# Designing an antibody Fv against YmgB/AriR

The target is the biofilm development protein YmgB/AriR from Enterobacterales: MDKISITSKILNIYNKEQHPTEIEIISLISALGNIKNDAAVEIILKTYEQSNKTSGIRIATITALSHCCD

The starting Fv, numbered sequentially along each chain, is: VH: QVQLEQSGAEVKKPGSSVKVSCKASGPGLGSPLISWVRQAPGQGLEWMGRIVGLIGITNYAQKFQGRVTFTADKSTATSYMELRSLKSEDTAVYYCARYDFDFGSGLKQVWGLGTTVTVSS VL: DIVMTQSPLSLPVIPGEPASISCRSSQSLLDSDGINFLDWYLQKPGQSPQLLIYLASNRASGVPDRFSGSGSGTDFTLTISRVEAEDVGVYYCLQTLNNPNRTFGGGTKLEIK

Predicted complex (target, then binder):
């Protein structure tokens, strides 16, 4: 998937989406981890803060942070 | 809004170390990305590095590699910057900054007021 | 290191008039994904720095819309469409492409004439 296209989808989801699925969020977080800029990192961190304790989203955010920040 | 409170001014001798604290207070603290920036008297800004507190990953500017350590303590919402083997050219105001992201309003930063470190013999 | 060069060093302005500040990098800040890794900061007299623009053209939350960023690659511009008295201070660009060795420009002092 085109990284620019992924960025546009992330912005659309966070700005307009009311109820993105867990799978959609996980996919977007993985894409953010590949972008490797501070704005992407902050979006991942905020998503972690707002997720449930045991959700797959929390695992995905930690994995993405490990990937982007080495 | 989150606020960052930094520790007070320090006067140090060459060869010693300084540890500056940066404590967050207010709503939505989390485990943020913390950046450290310094400014020598009458000079511009110099980026020192960052820490992603949630996972403890640090990135230090090459100039400071080996002399600086960033740490974060989630339980106290406090981040630390320790600079060792101080020299007179390390005299500066040291700032911490954190990013904050709100899904409705976007990305912003919050900065501490700075900690003056003076290194003199 | 990526060298960041700002111009002018000092910019006297009349309130109500536009202002432009230039930042040039010694190498391209445009990555393979089409993202420009350039931020703009303002440090008002006696204050800590504040983020104005991130990734070349995105205004940080709470920043007035009279501030805009433009440019790509090696040449970037911060534009203030109508300068106000509270806009005085030193403006810095920061490249973030080289993650461990991010570098600020030397600064541009905006002053009221």
């Amino acid at each position: 998937m085109d990284k620019i296209s992924i960025t546009s989808k992330i912005l659309n989801i966070y700005n307009k989406e009311q109820h993105p699925t867990e799978i959609e969020i996980i996919s977007l977080i993985s894409a953010l981890g590949n972008i490797k800029n501070d704005a992407a990192v902050e979006i991942i961190l905020k998503t972690y803060e707002q997720s449930n304790k045991t959700s797959g989203i929390r695992i995905a955010t930690i994995t993405a942070l490990s990937h982007c920040c080495d | 809004q989150v606020q960052l409170e930094q520790s007070g001014a320090e006067v140090k001798k060459p060869g010693s170390s300084v540890k500056v604290s940066c404590k967050a207070s207010g709503p939505g603290l989390g485990s943020p990305l913390i950046s450290w920036v310094r400014q020598a008297p009458g000079q511009g800004l110099e980026w020192m590095g960052r820490i992603v507190g949630l996972i403890g990953i640090t990135n230090y500017a090459q100039k400071f590699q080996g002399r600086v350590t960033f740490t974060a303590d989630k339980s106290t919402a406090t981040s630390y910057m320790e600079l060792r083997s101080l020299k007179s050219e390390d005299t500066a105001v040291y700032y911490c900054a954190r990013y904050d992201f709100d899904f409705g309003s976007g990305l912003k930063q919050v900065w501490g007021l700075g900690t003056t470190v003076t290194v003199s013999s | 290191d990526i060298v960041m060069t700002q111009s002018p060093l000092s910019l006297p302005v009349i309130p109500g008039e536009p202002a432009s500040i230039s930042c040039r990098s010694s190498q391209s800040l445009l990555d393979s994904d089409g993202i420009n890794f350039l931020d703009w900061y303002l440090q008002k007299p006696g204050q800590s720095p504040q983020l104005l623009i991130y990734l070349a053209s995105n205004r940080a939350s709470g920043v007035p819309d009279r501030f805009s960023g433009s440019g790509s690659g090696t040449d970037f511009t911060l534009t203030i469409s109508r300068v106000e008295a509270e806009d005085v201070g030193v403006y810095y660009c920061l490249q973030t492409l080289n993650n461990p060795n991010r570098t600020f420009g030397g600064g541009t002092k905006l002053e009221i004439k």

None of these binders has been made or tested, so every structure and binding outcome is a prediction.

## Heavy L33V + heavy N59Y

The first template, the starting Fv, has no reliable placement on the target, so heavy L33 (CDR-H1) and N59 (CDR-H2) have no known partners. Swapping in this pair is predicted to leave a weaker binder. The mutant's placement is also uncertain, and contacts offer no explanation.

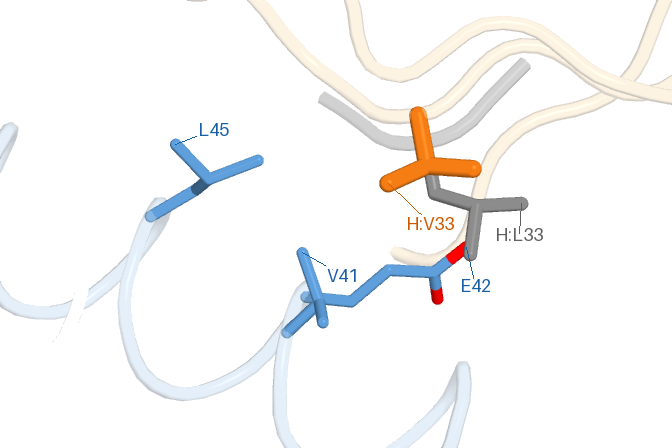
Heavy L33V near target V41, E42 and L45, with the old binder overlaid on the new pose, the old side chain gray, the new one orange and the target blue. Here and below, any dashes link polar atoms that lie close in one sampled model; some don't hold up in repeat predictions, and the text doesn't count them.

## Heavy L54P + light Y54K

Heavy L54 lies in CDR-H2 and light Y54 in the framework, neither with assignable contacts. If both were replaced, binding would probably be compromised. The pose stays unresolved. Proline restricts a backbone and lysine trades a ring for a charge, but neither can be singled out.

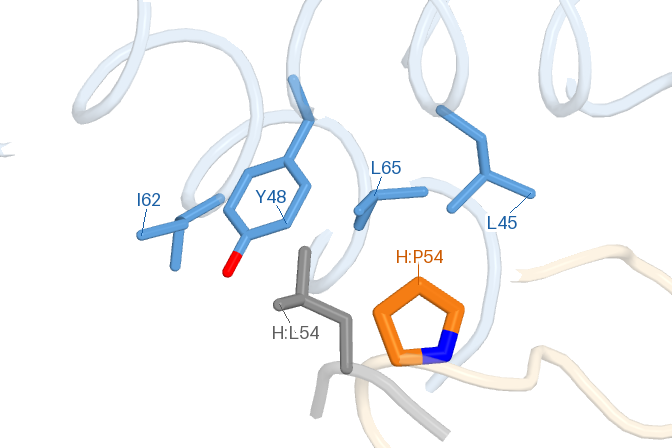
Heavy L54P with target L45, Y48, I62 and L65.

## Light Y54V + light L55I

Light Y54 and its CDR-L2 neighbor L55 still lack defined partners. Relative to the template, these β-branched replacements do not alter the predicted association. Without a dependable pose, this says little about either position.

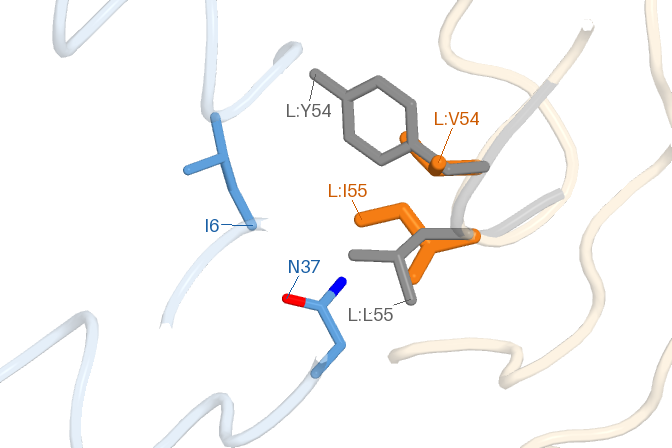
Light Y54V + L55I near target I6 and N37, with the old binder overlaid on the new pose.

## Light I35T + light R102H

Light I35 (CDR-L1) and R102 (CDR-L3) likewise have no established contacts. The substitutions appear to have no effect on modelled binding. Docking remains uncertain, and the starting Fv stays the template.

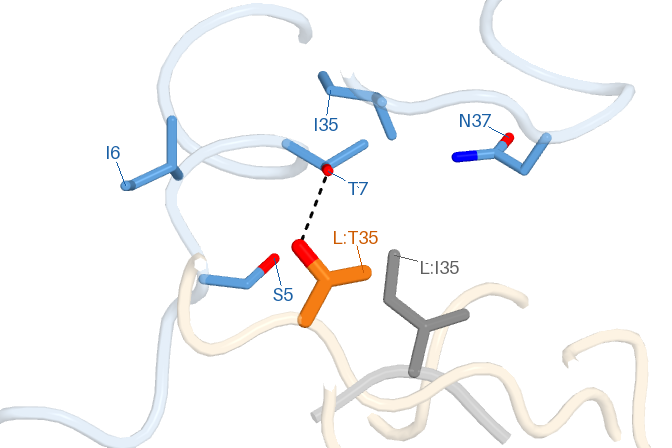
Light I35T with target S5, I6, T7, I35 and N37.

## Light D33N + light F37Y

Both positions are in CDR-L1, with no partners yet identified. This mutant is predicted to bind more tightly and becomes the template.

A credible pose emerges: light N33 rests against target K3 and hydrogen-bonds to the target N34 backbone, while light Y37 lies against target K36 and N37. Removing a charge or adding a hydroxyl may help the loop settle; their effects cannot be separated.

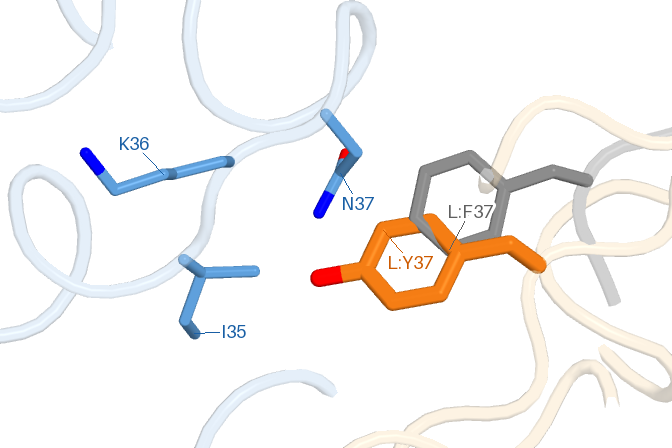
Light F37Y with target I35, K36 and N37.

## Heavy D102W + light G34N

Heavy D102 (CDR-H3) only grazes target N15, and light G34 (CDR-L1) brushes target K3 and I4. Swap in both and the mutant is expected to bind much like the template. Neither new residue holds a lasting contact, suggesting that these positions are peripheral.

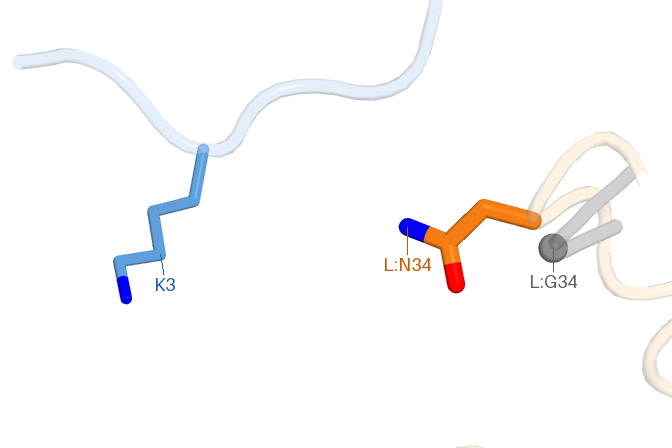
Light G34N with target K3.

## Heavy I55D

Heavy I55 in CDR-H2 sits against target L65 and C69. Introducing aspartate is predicted to leave a weaker binder. The pose becomes unreliable again, probably because a carboxylate gives up water at this nonpolar patch and finds no compensating partner.

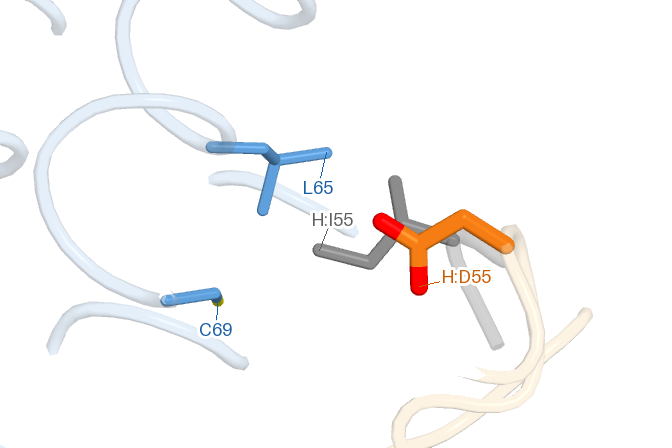
Heavy I55D with target L65 and C69.

## Heavy D100L + heavy F103Y

In CDR-H3, heavy D100 forms a salt bridge with target K46, and heavy F103 contacts target Y14, K46 and Q50. With these substitutions, binding would probably be unchanged.

Heavy L100 merely skims target E42, and heavy F101 loses its hold on target E42 and K46. Heavy Y103 keeps the ring contacts and adds a hydrogen bond to target T47, so gains and losses may cancel.

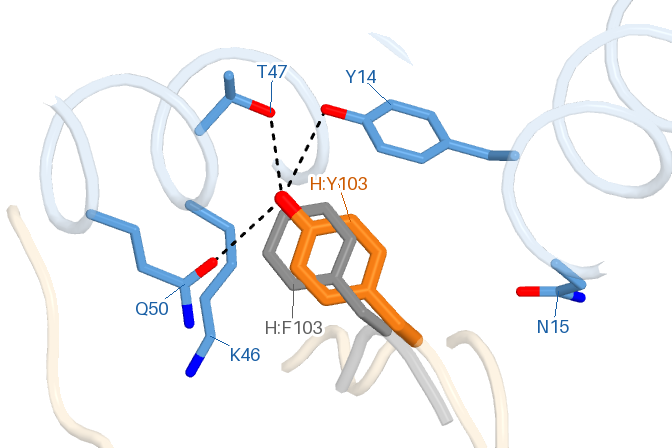
Heavy F103Y with target Y14, N15, K46, T47 and Q50.

## Heavy I55L + light S32L

Heavy I55 covers target L65 and C69, while light S32 (CDR-L1) scarcely reaches target K3. Relative to the template, the computed association is about the same. Heavy L55 retains only target L65, and light L32 has no stable partner. Set beside the aspartate mutant, this suggests that nonpolar character matters more than exact shape at heavy 55.

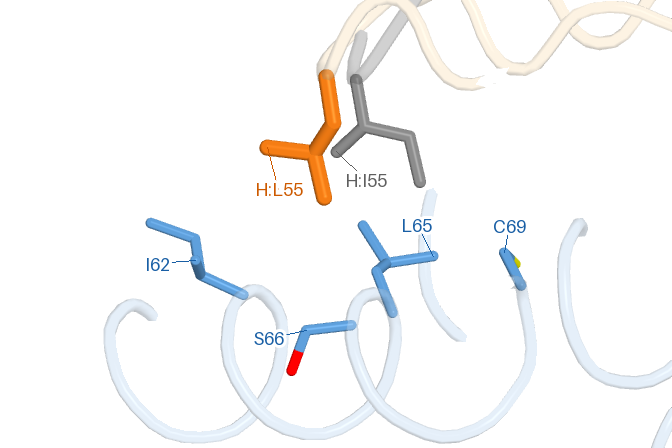
Heavy I55L with target I62, L65, S66 and C69.

## Light S57R + light P100N

Neither light S57 (CDR-L2) nor P100 (CDR-L3) touches the target consistently. The pair appears to improve predicted binding and is carried forward.

Light R57 reaches target I4. Light N100 has no firm contact, but neighboring light N99 gains a hydrogen bond to the target C68 backbone. Arginine's reach, a loop freed from proline, or both could be responsible.

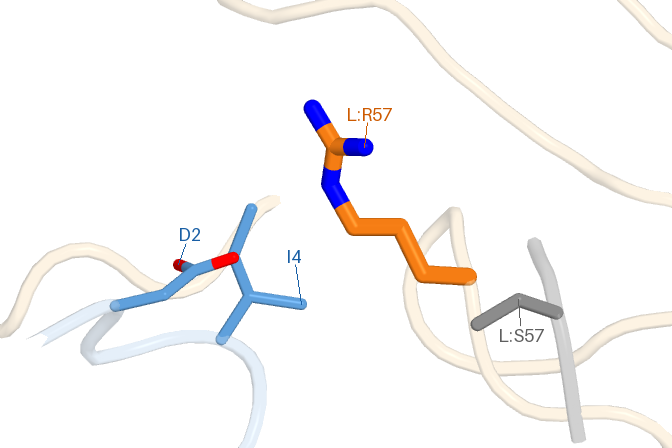
Light S57R with target D2 and I4.

## Heavy L33Q + light I35Y

Heavy L33 lies against target D38, V41 and E42, while light I35 makes only glancing contact with target K3. The mutant is probably tighter than the template, and replaces it.

Heavy Q33 hydrogen-bonds to target E42 and the D38 backbone while staying against V41. Light Y35 packs against target D2 and I35 and bonds to the K3 and I4 backbone. Nearby contacts also shift, with heavy Y99 now bonding to target D38. Both new side chains plausibly help by satisfying polar groups that the aliphatic ones could not.

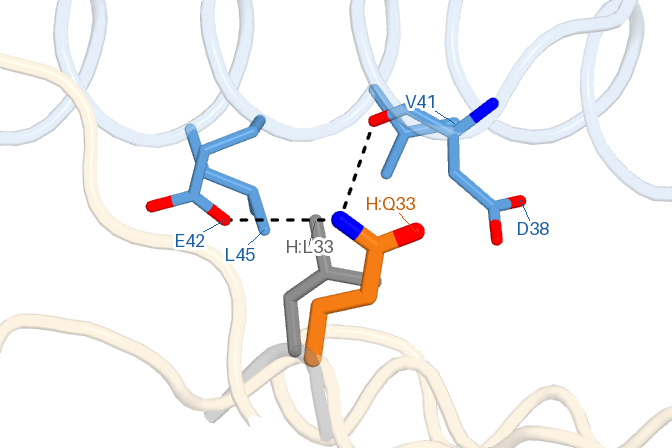
Heavy L33Q with target D38, V41, E42 and L45.

## Heavy F103Y + light N99D

Heavy F103 now contacts target L11, N12, K46 and Q50. Light N99 bonds to the target C68 backbone and rests on C69. Swap in both and the Fv ends up a weaker binder in the prediction.

Heavy Y103 again bonds to target T47, but light D99 loses its hydrogen bond, and the bridge from heavy D100 to target K46 disappears. Aspartate cannot donate to a backbone carbonyl, making it a plausible cause, though it is not tested alone.

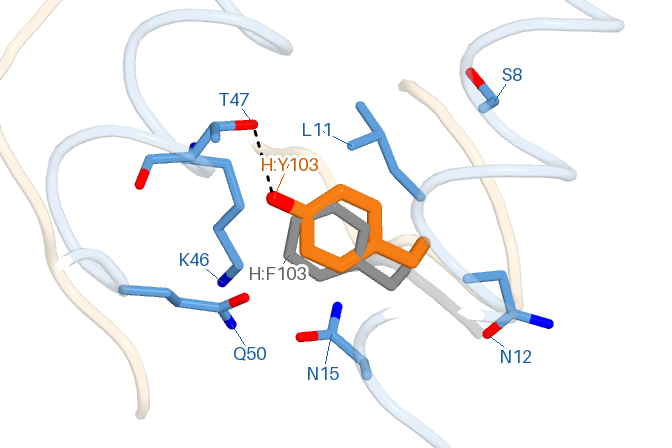
Heavy F103Y with target S8, L11, N12, N15, K46, T47 and Q50.

## Heavy I57G

Heavy I57 in CDR-H2 leans on target C69. Swapping in glycine is expected to give a stronger binder, and this becomes the template.

Glycine hardly touches the target, but heavy R50 gains a hydrogen bond to the target C68 backbone, heavy V52 reaches C69, and heavy L54 reaches L65. Removing bulk may let the loop seat better, outweighing a lost salt bridge from heavy K74 to target E49 and lost contacts between light Y37 and target K36.

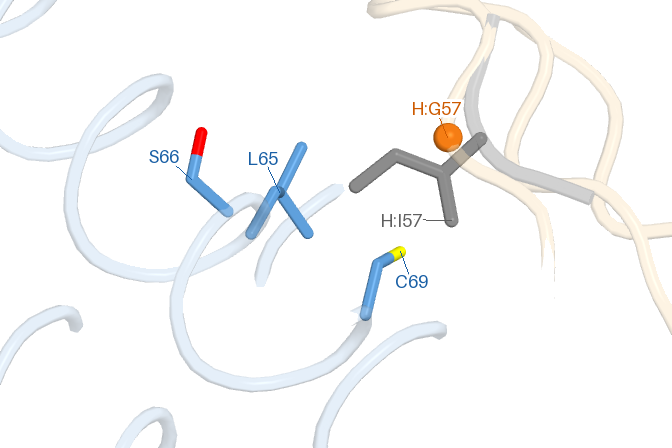
Heavy I57G with target L65, S66 and C69.

## Light Y35H + light L55I

Light Y35 packs against target D2, K3, I4 and I35 and bonds to the K3 and I4 backbone. Light L55 contacts target I4 and N37. If both were replaced, binding would probably be severely compromised.

Light I55 keeps the same partners. Light H35 preserves the hydrogen bonds but loses packing against target D2 and I4, and several CDR-H2 contacts slip. The smaller ring may be responsible, though isoleucine's branching could contribute.

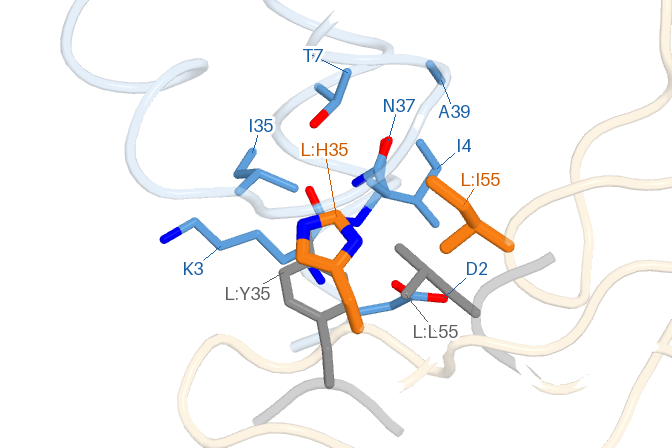
Light Y35H + L55I with target D2, K3, I4, T7, I35, N37 and A39.

## Light Y35N + light N58S

Light Y35 holds the target's N-terminus, where light N58 (CDR-L2) hydrogen-bonds to target D2 and S5. Relative to the template, this pair greatly weakens the predicted association.

Light N35 engages only target S5, and light S58 just brushes target S8. Both mutants that shrink light Y35 fare much worse, suggesting that its large ring matters, although each carries a second substitution.

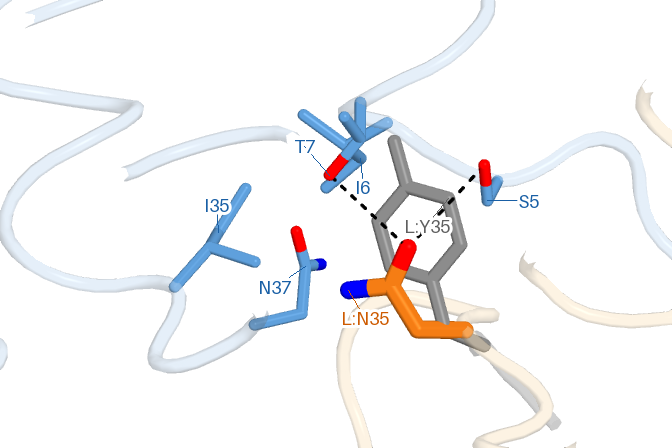
Light Y35N near target S5, I6, T7, I35 and N37, with the old binder overlaid on the new pose.

## Heavy R50Y

Heavy R50 in CDR-H2 forms a salt bridge with target D38 and bonds to the C68 backbone. Tyrosine appears to impair modelled binding. It keeps the backbone bond but loses the bridge, and heavy Q33 lets go of target E42. The positive charge beside D38 is probably what this position needs.

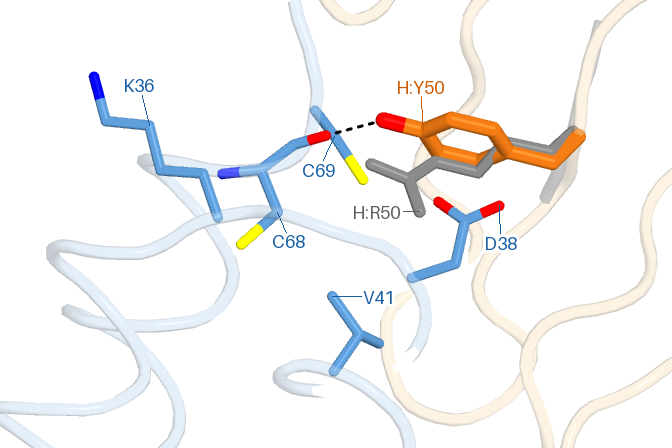
Heavy R50Y with target K36, D38, V41, C68 and C69.

## Heavy Q33N + heavy L54F

Heavy Q33 spans target D38, V41 and E42, while heavy L54 nestles against target L45, Y48 and L65. This mutant is probably far looser than the template.

Heavy N33 keeps the hydrogen bonds but trades packing on target D38 and V41 for L45, which heavy F54 no longer touches. Heavy V52 loses target L65 and heavy N59 loses C69, despite new polar contacts elsewhere. A shorter amide and a bulkier ring may together spoil the fit.

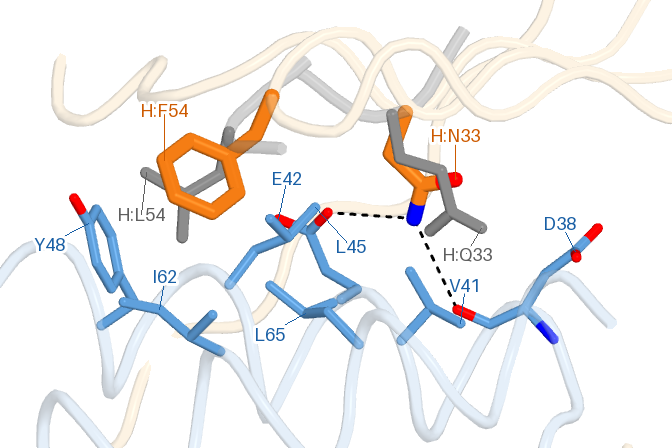
Heavy Q33N + L54F with target D38, V41, E42, L45, Y48, I62 and L65.

## The resulting design

The best design carries heavy L33Q + I57G and light D33N + I35Y + F37Y + S57R + P100N. It has a confidently modelled interface and is predicted to bind far better than the starting Fv.

Its sequence is: VH: QVQLEQSGAEVKKPGSSVKVSCKASGPGLGSPQISWVRQAPGQGLEWMGRIVGLIGGTNYAQKFQGRVTFTADKSTATSYMELRSLKSEDTAVYYCARYDFDFGSGLKQVWGLGTTVTVSS VL: DIVMTQSPLSLPVIPGEPASISCRSSQSLLDSNGYNYLDWYLQKPGQSPQLLIYLARNRASGVPDRFSGSGSGTDFTLTISRVEAEDVGVYYCLQTLNNNNRTFGGGTKLEIK

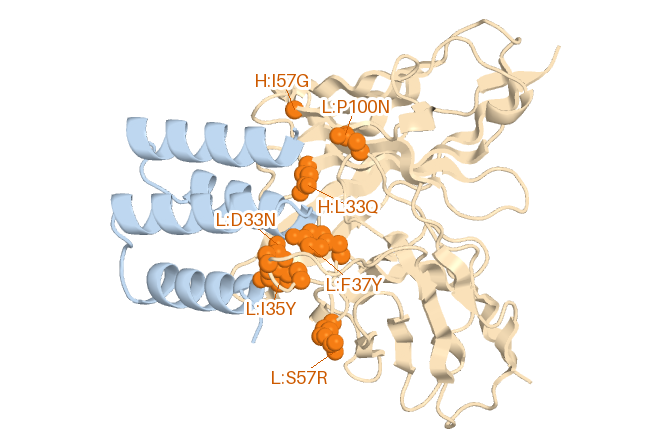
The final complex, with the target pale blue, the binder pale orange and side chains that differ from the start as orange spheres.

## What this target wants

The predictions favor polar partners around target D38 and E42: a positive charge at heavy 50 and glutamine at heavy 33, supported by heavy Y99 and light R102. Across the nonpolar surface of target L45, Y48, L65 and C69, they favor aliphatic residues at heavy 52, 54 and 55, with glycine leaving room at heavy 57.

At the target's N-terminus, they favor a large hydrogen-bonding ring, light Y35, alongside light L55 and N58. Neutral amides at heavy 59 and light 99 and 100 meet the target's C-terminal backbone. Heavy D100, F101 and F103 surround target K46, though a mutant lacking that salt bridge holds level.

The clearest things to avoid are aspartate at heavy 55 and loss of the charge at heavy 50. Paired substitutions also argue against shrinking light Y35, placing an acid at light 99, or combining a shorter heavy 33 with a bulkier heavy 54. Keeping hydrogen bonds does not appear sufficient when the surrounding packing is lost.